Student: The target is bifunctional adenosylcobinamide kinase/adenosylcobinamide-phosphate guanylyltransferase from Eubacteriales.

Target sequence: MILIIGGAYQGKLAFAKEKFNVNDKNIFFCNDESINIDFDKKIIANIDKFILAMLKNNIEPIIYIKDNIDKFKNKIITCEDISCGIVPIDYEMRMLRESIGHCLSILSKNSDKVVRLFCGIPMELK

Starting minibinder: SREEDEALTQFYVKAARKALSKANLKEQKAAYRRSKNSFDATIAHLKDQIKKTKDGELKEELESLLSLYEEMKRIILKDEAEYIKNN

Predicted complex (target, then binder):
Amino acid sequence: MILIIGGAYQGKLAFAKEKFNVNDKNIFFCNDESINIDFDKKIIANIDKFILAMLKNNIEPIIYIKDNIDKFKNKIITCEDISCGIVPIDYEMRMLRESIGHCLSILSKNSDKVVRLFCGIPMELK
Amino acid sequence: SREEDEALTQFYVKAARKALSKANLKEQKAAYRRSKNSFDATIAHLKDQIKKTKDGELKEELESLLSLYEEMKRIILKDEAEYIKNN
Repeated sequence: MILIIGGAYQGKLAFAKEKFNVNDKNIFFCNDESINIDFDKKIIANIDKFILAMLKNNIEPIIYIKDNIDKFKNKIITCEDISCGIVPIDYEMRMLRESIGHCLSILSKNSDKVVRLFCGIPMELK
Repeated sequence: SREEDEALTQFYVKAARKALSKANLKEQKAAYRRSKNSFDATIAHLKDQIKKTKDGELKEELESLLSLYEEMKRIILKDEAEYIKNN
């Protein structure tokens, strides 16, 4: 599993596609209206939106990720790290920020590589 | 403060240069392209937020942040230009 983190506009998906040579048809885009992930895709993009969707449906994202960690094996995951956000205005969701942080801890522990994107520049953390 | 902003800029630029020094030629070119696109998108978004913000203190904070990103962009673009000239 490879975890790619960073704020909005940091180039996470572009990096994932270019680094791992993944075409657009092999990308699943999480959104905040669905609690489903297509695990046949190589890239699972914007898992922060999936976490929000689970919270909206009263499902604990941390427990779901722990119980289903094997489904994320060999996937490339992108997540917006709200703590590294560039635009602080109107982006205040304490519970979401905390939940993303806990989920990132679990995903990072189960990742072979963790990369932070800053303005298109990849910084390997693990 | 201006001293703190300069220190943060130098820290991020140094970290970026270190990361690029570990990348191969193809990855370095891709990283400069992503960086340019990322800075352009971020700067455009900050400019839009400044235009929409009525609170003077918040507006000043956003303008300071915009200046920081513009400075980092100038440095990275200069590094890219030197890289291209030598390769």

Tutor: All structures and outcomes here come from computation, not experiment.

Student: Binder Glu27 forms a salt bridge with target Lys19. How would you classify tryptophan in its place?

Tutor: Detrimental to predicted affinity. No reliable pose emerges, perhaps because a bulky neutral ring cannot replace the charge pair.

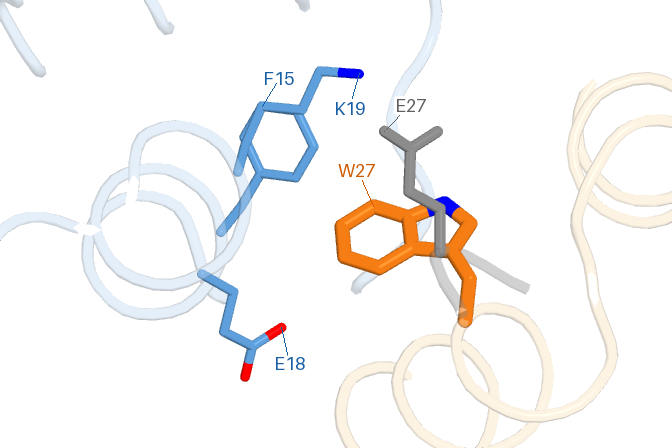
Tryptophan (orange) in place of Glu27 (gray), with target Phe15, Glu18 and Lys19 (blue). In every panel, a dashed line is a polar contact in that particular model; only those that persist from model to model count as bonds in the text.

Student: How does aspartate in place of that same Glu27 affect binding?

Tutor: Predicted binding is essentially unaffected. The shorter acid still pairs with target Lys19, suggesting that charge matters more than length. Without a gain, the parent sequence stays.

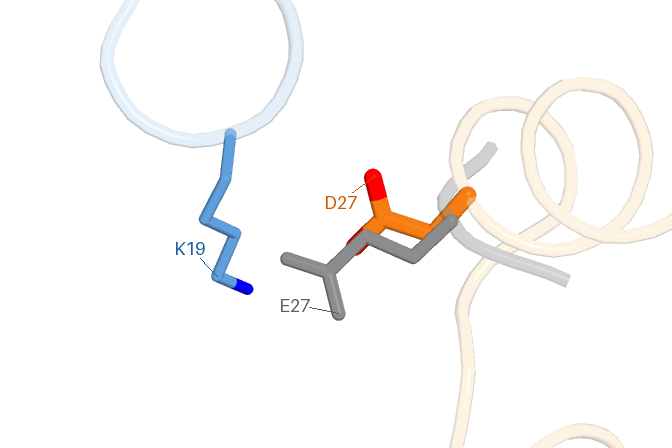
Aspartate in place of Glu27, with target Lys19.

Student: Binder Ser38 hydrogen-bonds to the target's Tyr9 backbone and touches its Gln10 and Cys119. Is valine there bad news?

Tutor: Yes, predicted binding suffers. The binder has no dependable placement, possibly because valine is branched and lacks the hydroxyl.

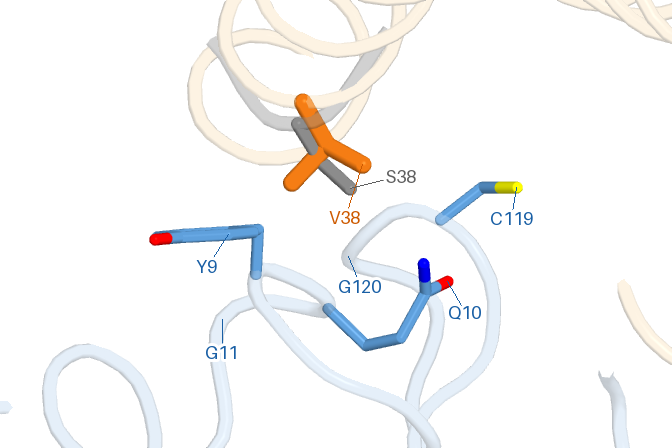
Valine in place of Ser38, with target Tyr9, Gln10 and Cys119.

Student: Binder Ala19, in the first helix, only grazes target Ile121 and Pro122. Does phenylalanine there enhance affinity?

Tutor: Yes, predicted affinity is greatly enhanced. The ring rests against both strand residues, probably burying hydrophobic surface that alanine leaves open. This becomes the parent sequence.

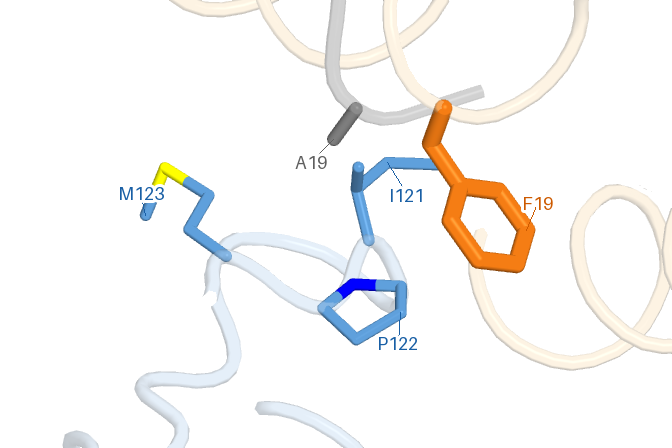
Phenylalanine in place of Ala19, with target Ile121, Pro122 and Met123.

Student: Binder Leu65, in the third helix, contacts target Ile86. Does glutamate in its place help or hurt?

Tutor: It helps predicted binding and is carried forward. Glu65 keeps that contact, binder Glu61 joins it, and binder His45 gains a hydrogen bond to target Tyr9. The benefit may therefore be indirect.

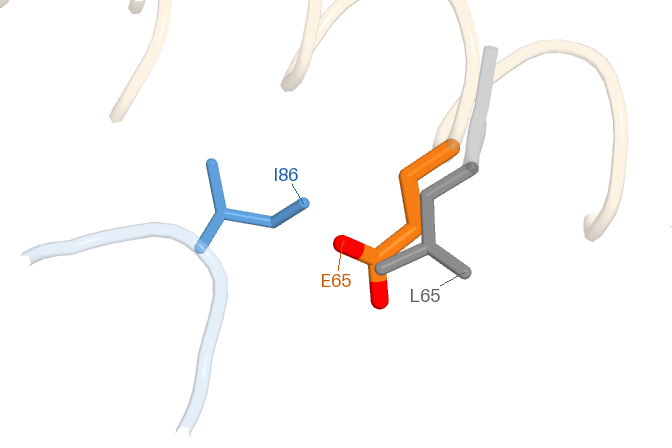
Glutamate in place of Leu65, with target Ile86.

Student: Binder Ala30, in the second helix, hardly reaches target Glu18. How would you class leucine there?

Tutor: Neutral, as predicted, so it is not kept. Leucine meets Glu18, but binder Arg33 loses its salt bridge to that residue, which may cancel any gain.

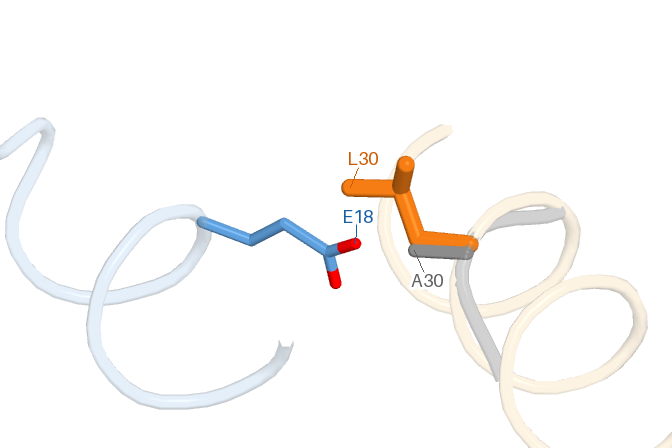
Leucine in place of Ala30, with target Glu18.

Student: Binder Phe11 lies against target Phe118 and Met123. How favourable is binding with proline in its place?

Tutor: Predicted favourability drops sharply. Proline makes no lasting contact, and binder Leu8 loses target Phe118. Lacking a backbone amide hydrogen, proline probably disturbs the first helix.

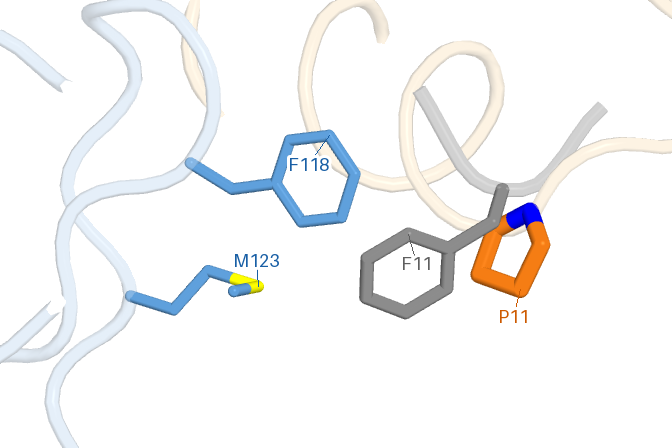
Proline in place of Phe11, with target Phe118 and Met123.

Student: Take glutamate in place of that Phe11, plus leucine in place of Tyr12, which touches target Phe118, Cys119 and Ile121. Bad news?

Tutor: No, the prediction is neutral, and the parent sequence stands. Glu11 has no stable contact, while Leu12 retains target Phe118 and Ile121. This suggests proline's cost goes beyond losing the ring, though Leu12 could be compensating here.

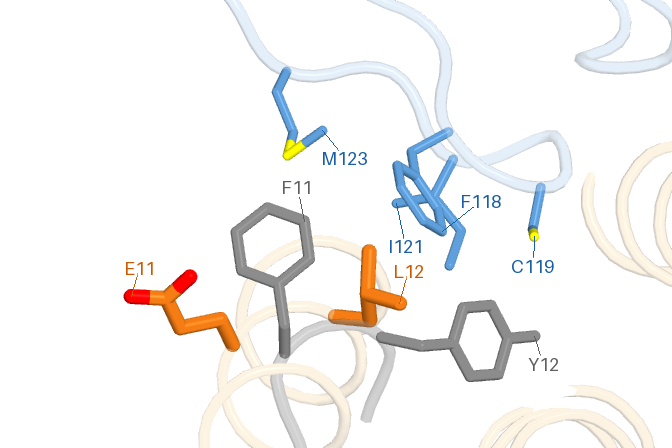
Glutamate and leucine in place of Phe11 and Tyr12, with target Phe118, Cys119, Ile121 and Met123.

Student: Binder Phe19 covers target Ile121 and Pro122, and binder Thr42 skims target Tyr9. Is affinity enhanced with leucine in place of Phe19 and isoleucine in place of Thr42?

Tutor: No, modelled affinity is greatly diminished. Leucine keeps both partners and isoleucine settles against Tyr9, so the contacts don't explain it, and neither edit can be singled out.

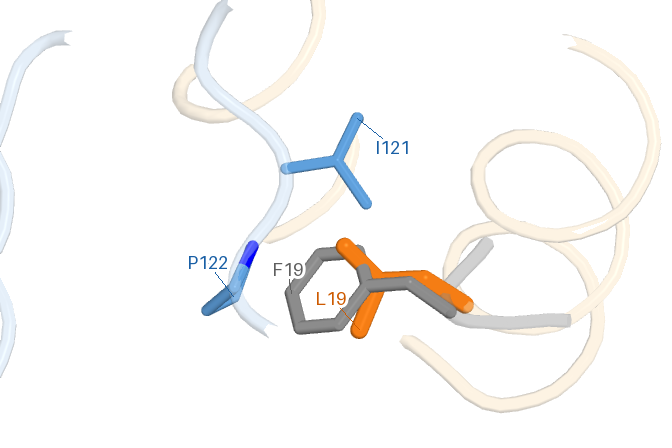
Leucine in place of Phe19, with target Ile121 and Pro122.

Student: Binder Ser35 hydrogen-bonds to the backbone of target Cys119. Does leucine there help or hurt?

Tutor: It hurts predicted binding badly. No convincing complex forms; leucine cannot make that bond and probably crowds the target loop.

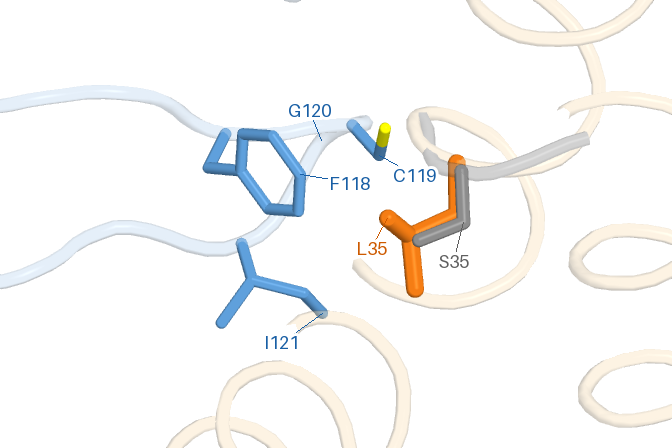
Leucine in place of Ser35, overlaid on the parent's pose, with target Phe118, Cys119 and Gly120.

Student: How would you classify glutamine in place of Ser38, the serine bonded to target Tyr9's backbone?

Tutor: Strongly detrimental in the prediction. Glutamine bonds to target Gly11's backbone instead, while binder Leu8 and Phe11 lose target Phe118. The longer side chain may shift how the binder sits.

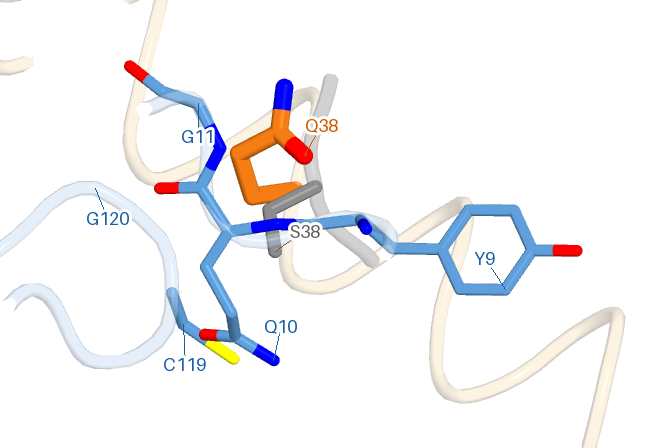
Glutamine in place of Ser38, with target Tyr9, Gln10, Gly11 and Cys119.

Student: Binder Leu58 leans on target Ile86. How does arginine in its place affect binding?

Tutor: Computed binding is about the same, so leucine stays. Arginine finds no steady partner, and binder Glu61 and Glu65 also lose Ile86, suggesting that these contacts contribute little.

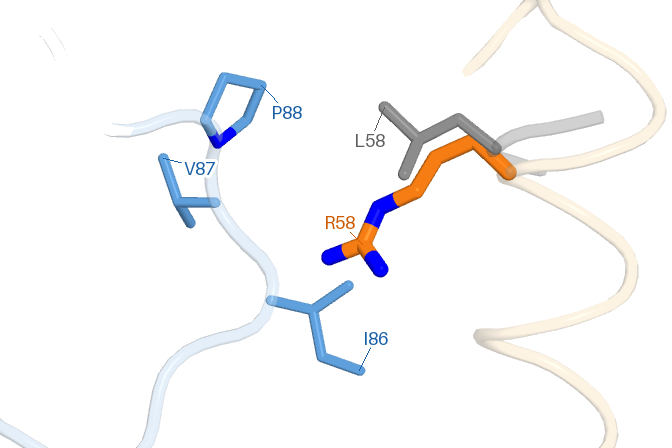
Arginine in place of Leu58, with target Ile86, Val87 and Pro88.

Student: Binder Glu61 also touches target Ile86. Is alanine there bad news?

Tutor: No, it is neutral for predicted binding and is not adopted. Alanine still reaches Ile86, so the acid appears dispensable.

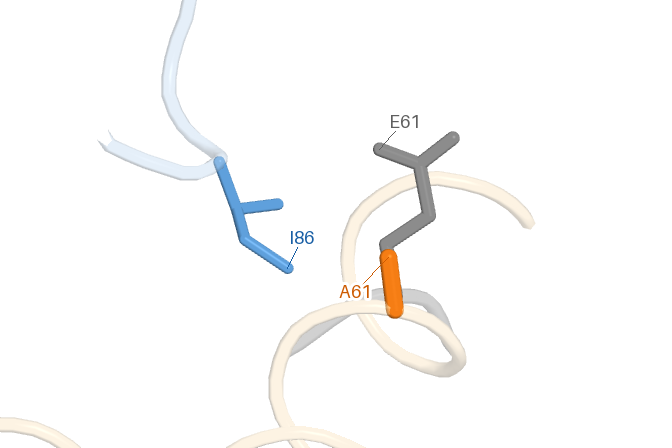
Alanine in place of Glu61, with target Ile86.

Student: Binder Ala15 just brushes target Ile121 and Met123. Does asparagine there enhance affinity?

Tutor: No, expected affinity is comparable, and alanine remains. Asparagine contacts Met123, but a polar amide probably gains little on this hydrophobic surface.

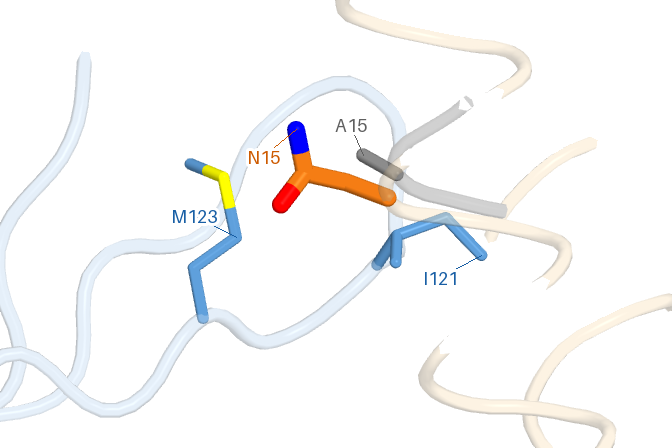
Asparagine in place of Ala15, with target Ile121 and Met123.

Student: Consider tyrosine in place of Glu27, which pairs with target Lys19, and leucine in place of Ser35, which bonds to target Cys119. Help or hurt?

Tutor: They hurt predicted binding severely, leaving no trustworthy pose. Leu35 alone is already very damaging, so tyrosine's share is unknown.

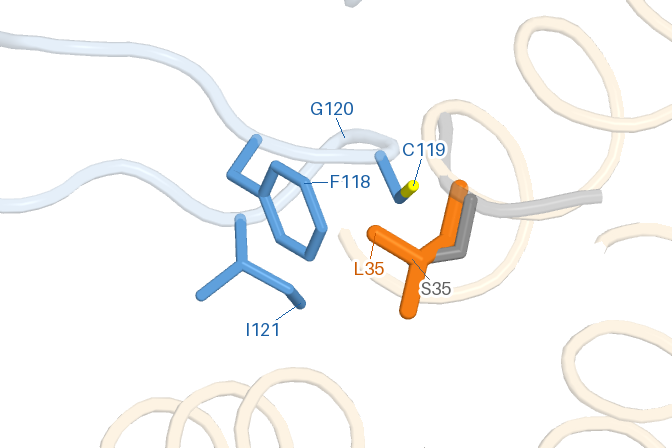
Leucine in place of Ser35, overlaid on the parent's pose, with target Cys119, Gly120 and Ile121.

Student: Back to binder Ser38 and its bond to target Tyr9's backbone. Is lysine there enhancing, neutral or detrimental?

Tutor: Highly detrimental to modelled affinity. The binder's placement becomes uncertain. Taken with valine and glutamine, this suggests a tight site suited to a small hydroxyl.

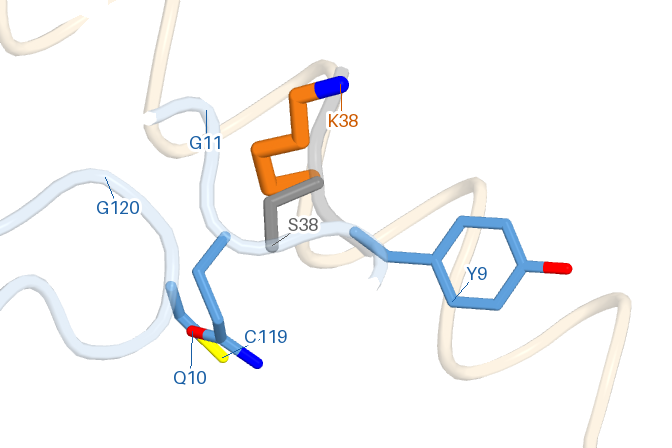
Lysine in place of Ser38, with target Tyr9, Gln10 and Cys119.

Student: Binder Ala15 lightly touches target Ile121 and Met123, as binder Ala30 does target Glu18. How favourable is binding with leucine in place of Ala15 and glutamine in place of Ala30?

Tutor: Predicted favourability goes up, and both edits enter the parent sequence. Leu15 nestles against target Phe118, Ile121 and Met123, while Gln30 meets target Glu18. Hydrophobic burial is a plausible reason, but neither edit is tested alone.

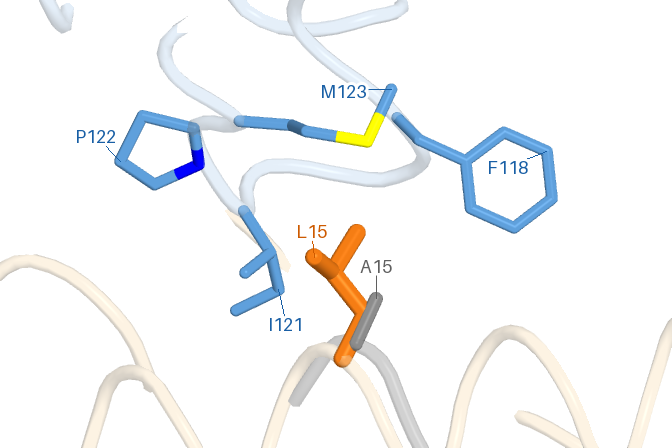
Leucine in place of Ala15, with target Phe118, Ile121 and Met123.

Student: Binder Leu8 sits against target Phe118. Does the variant with phenylalanine there show enhanced affinity?

Tutor: No, predicted affinity is comparable, so leucine stays. The ring only grazes Phe118, and binder Tyr12 loses its contact there, so extra bulk seems to add nothing.

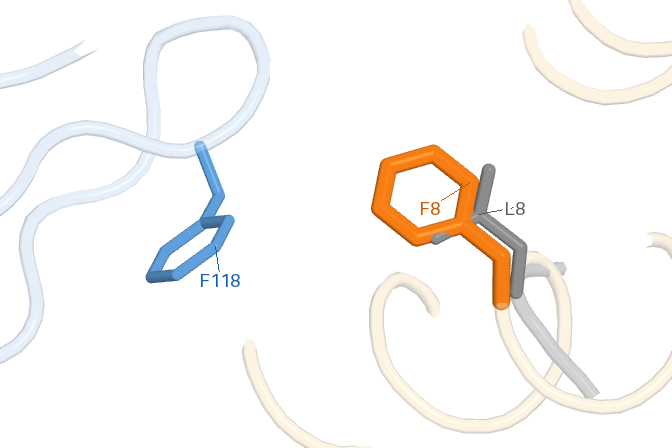
Phenylalanine in place of Leu8, with target Phe118.

Student: Which design is best overall?

Tutor: The one carrying Leu15, Phe19, Gln30 and Glu65. Its predicted binding is far better than the starting design's, and its interface is modelled with confidence.

Final sequence: SREEDEALTQFYVKLARKFLSKANLKEQKQAYRRSKNSFDATIAHLKDQIKKTKDGELKEELESELSLYEEMKRIILKDEAEYIKNN

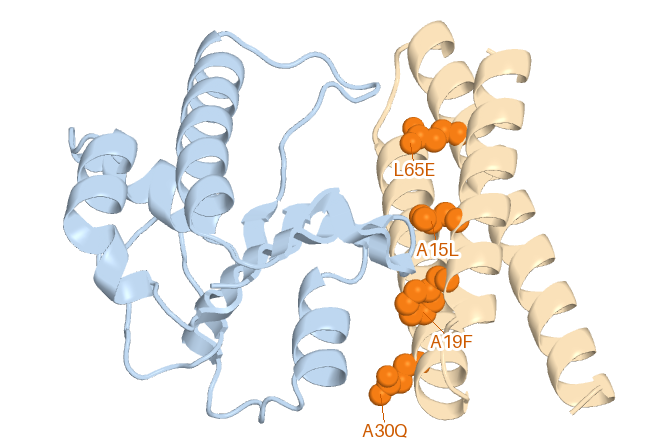
The final complex, with the target pale blue, the binder pale orange and the changed side chains as orange spheres.

Student: What does this target want from a binder?

Tutor: The predictions favour hydrophobic cover over target Phe118, Ile121, Pro122 and Met123. The binder's first helix supplies it, most clearly through Phe19 and possibly through Leu15, whose gain comes together with Gln30.

On the binder's second helix, they favour small hydrogen-bonding serines at 35 and 38, against the target's loop backbones, and an acid at 27 facing target Lys19. Binder Arg34 also pairs with target Glu18 and bonds to target Gly120's backbone, though no variant tests it. The third helix, near target Ile86, is more tolerant, with glutamate preferred over leucine at 65.

They argue against larger residues at either serine, tryptophan at 27, proline at 11, and combining leucine at 19 with isoleucine at 42.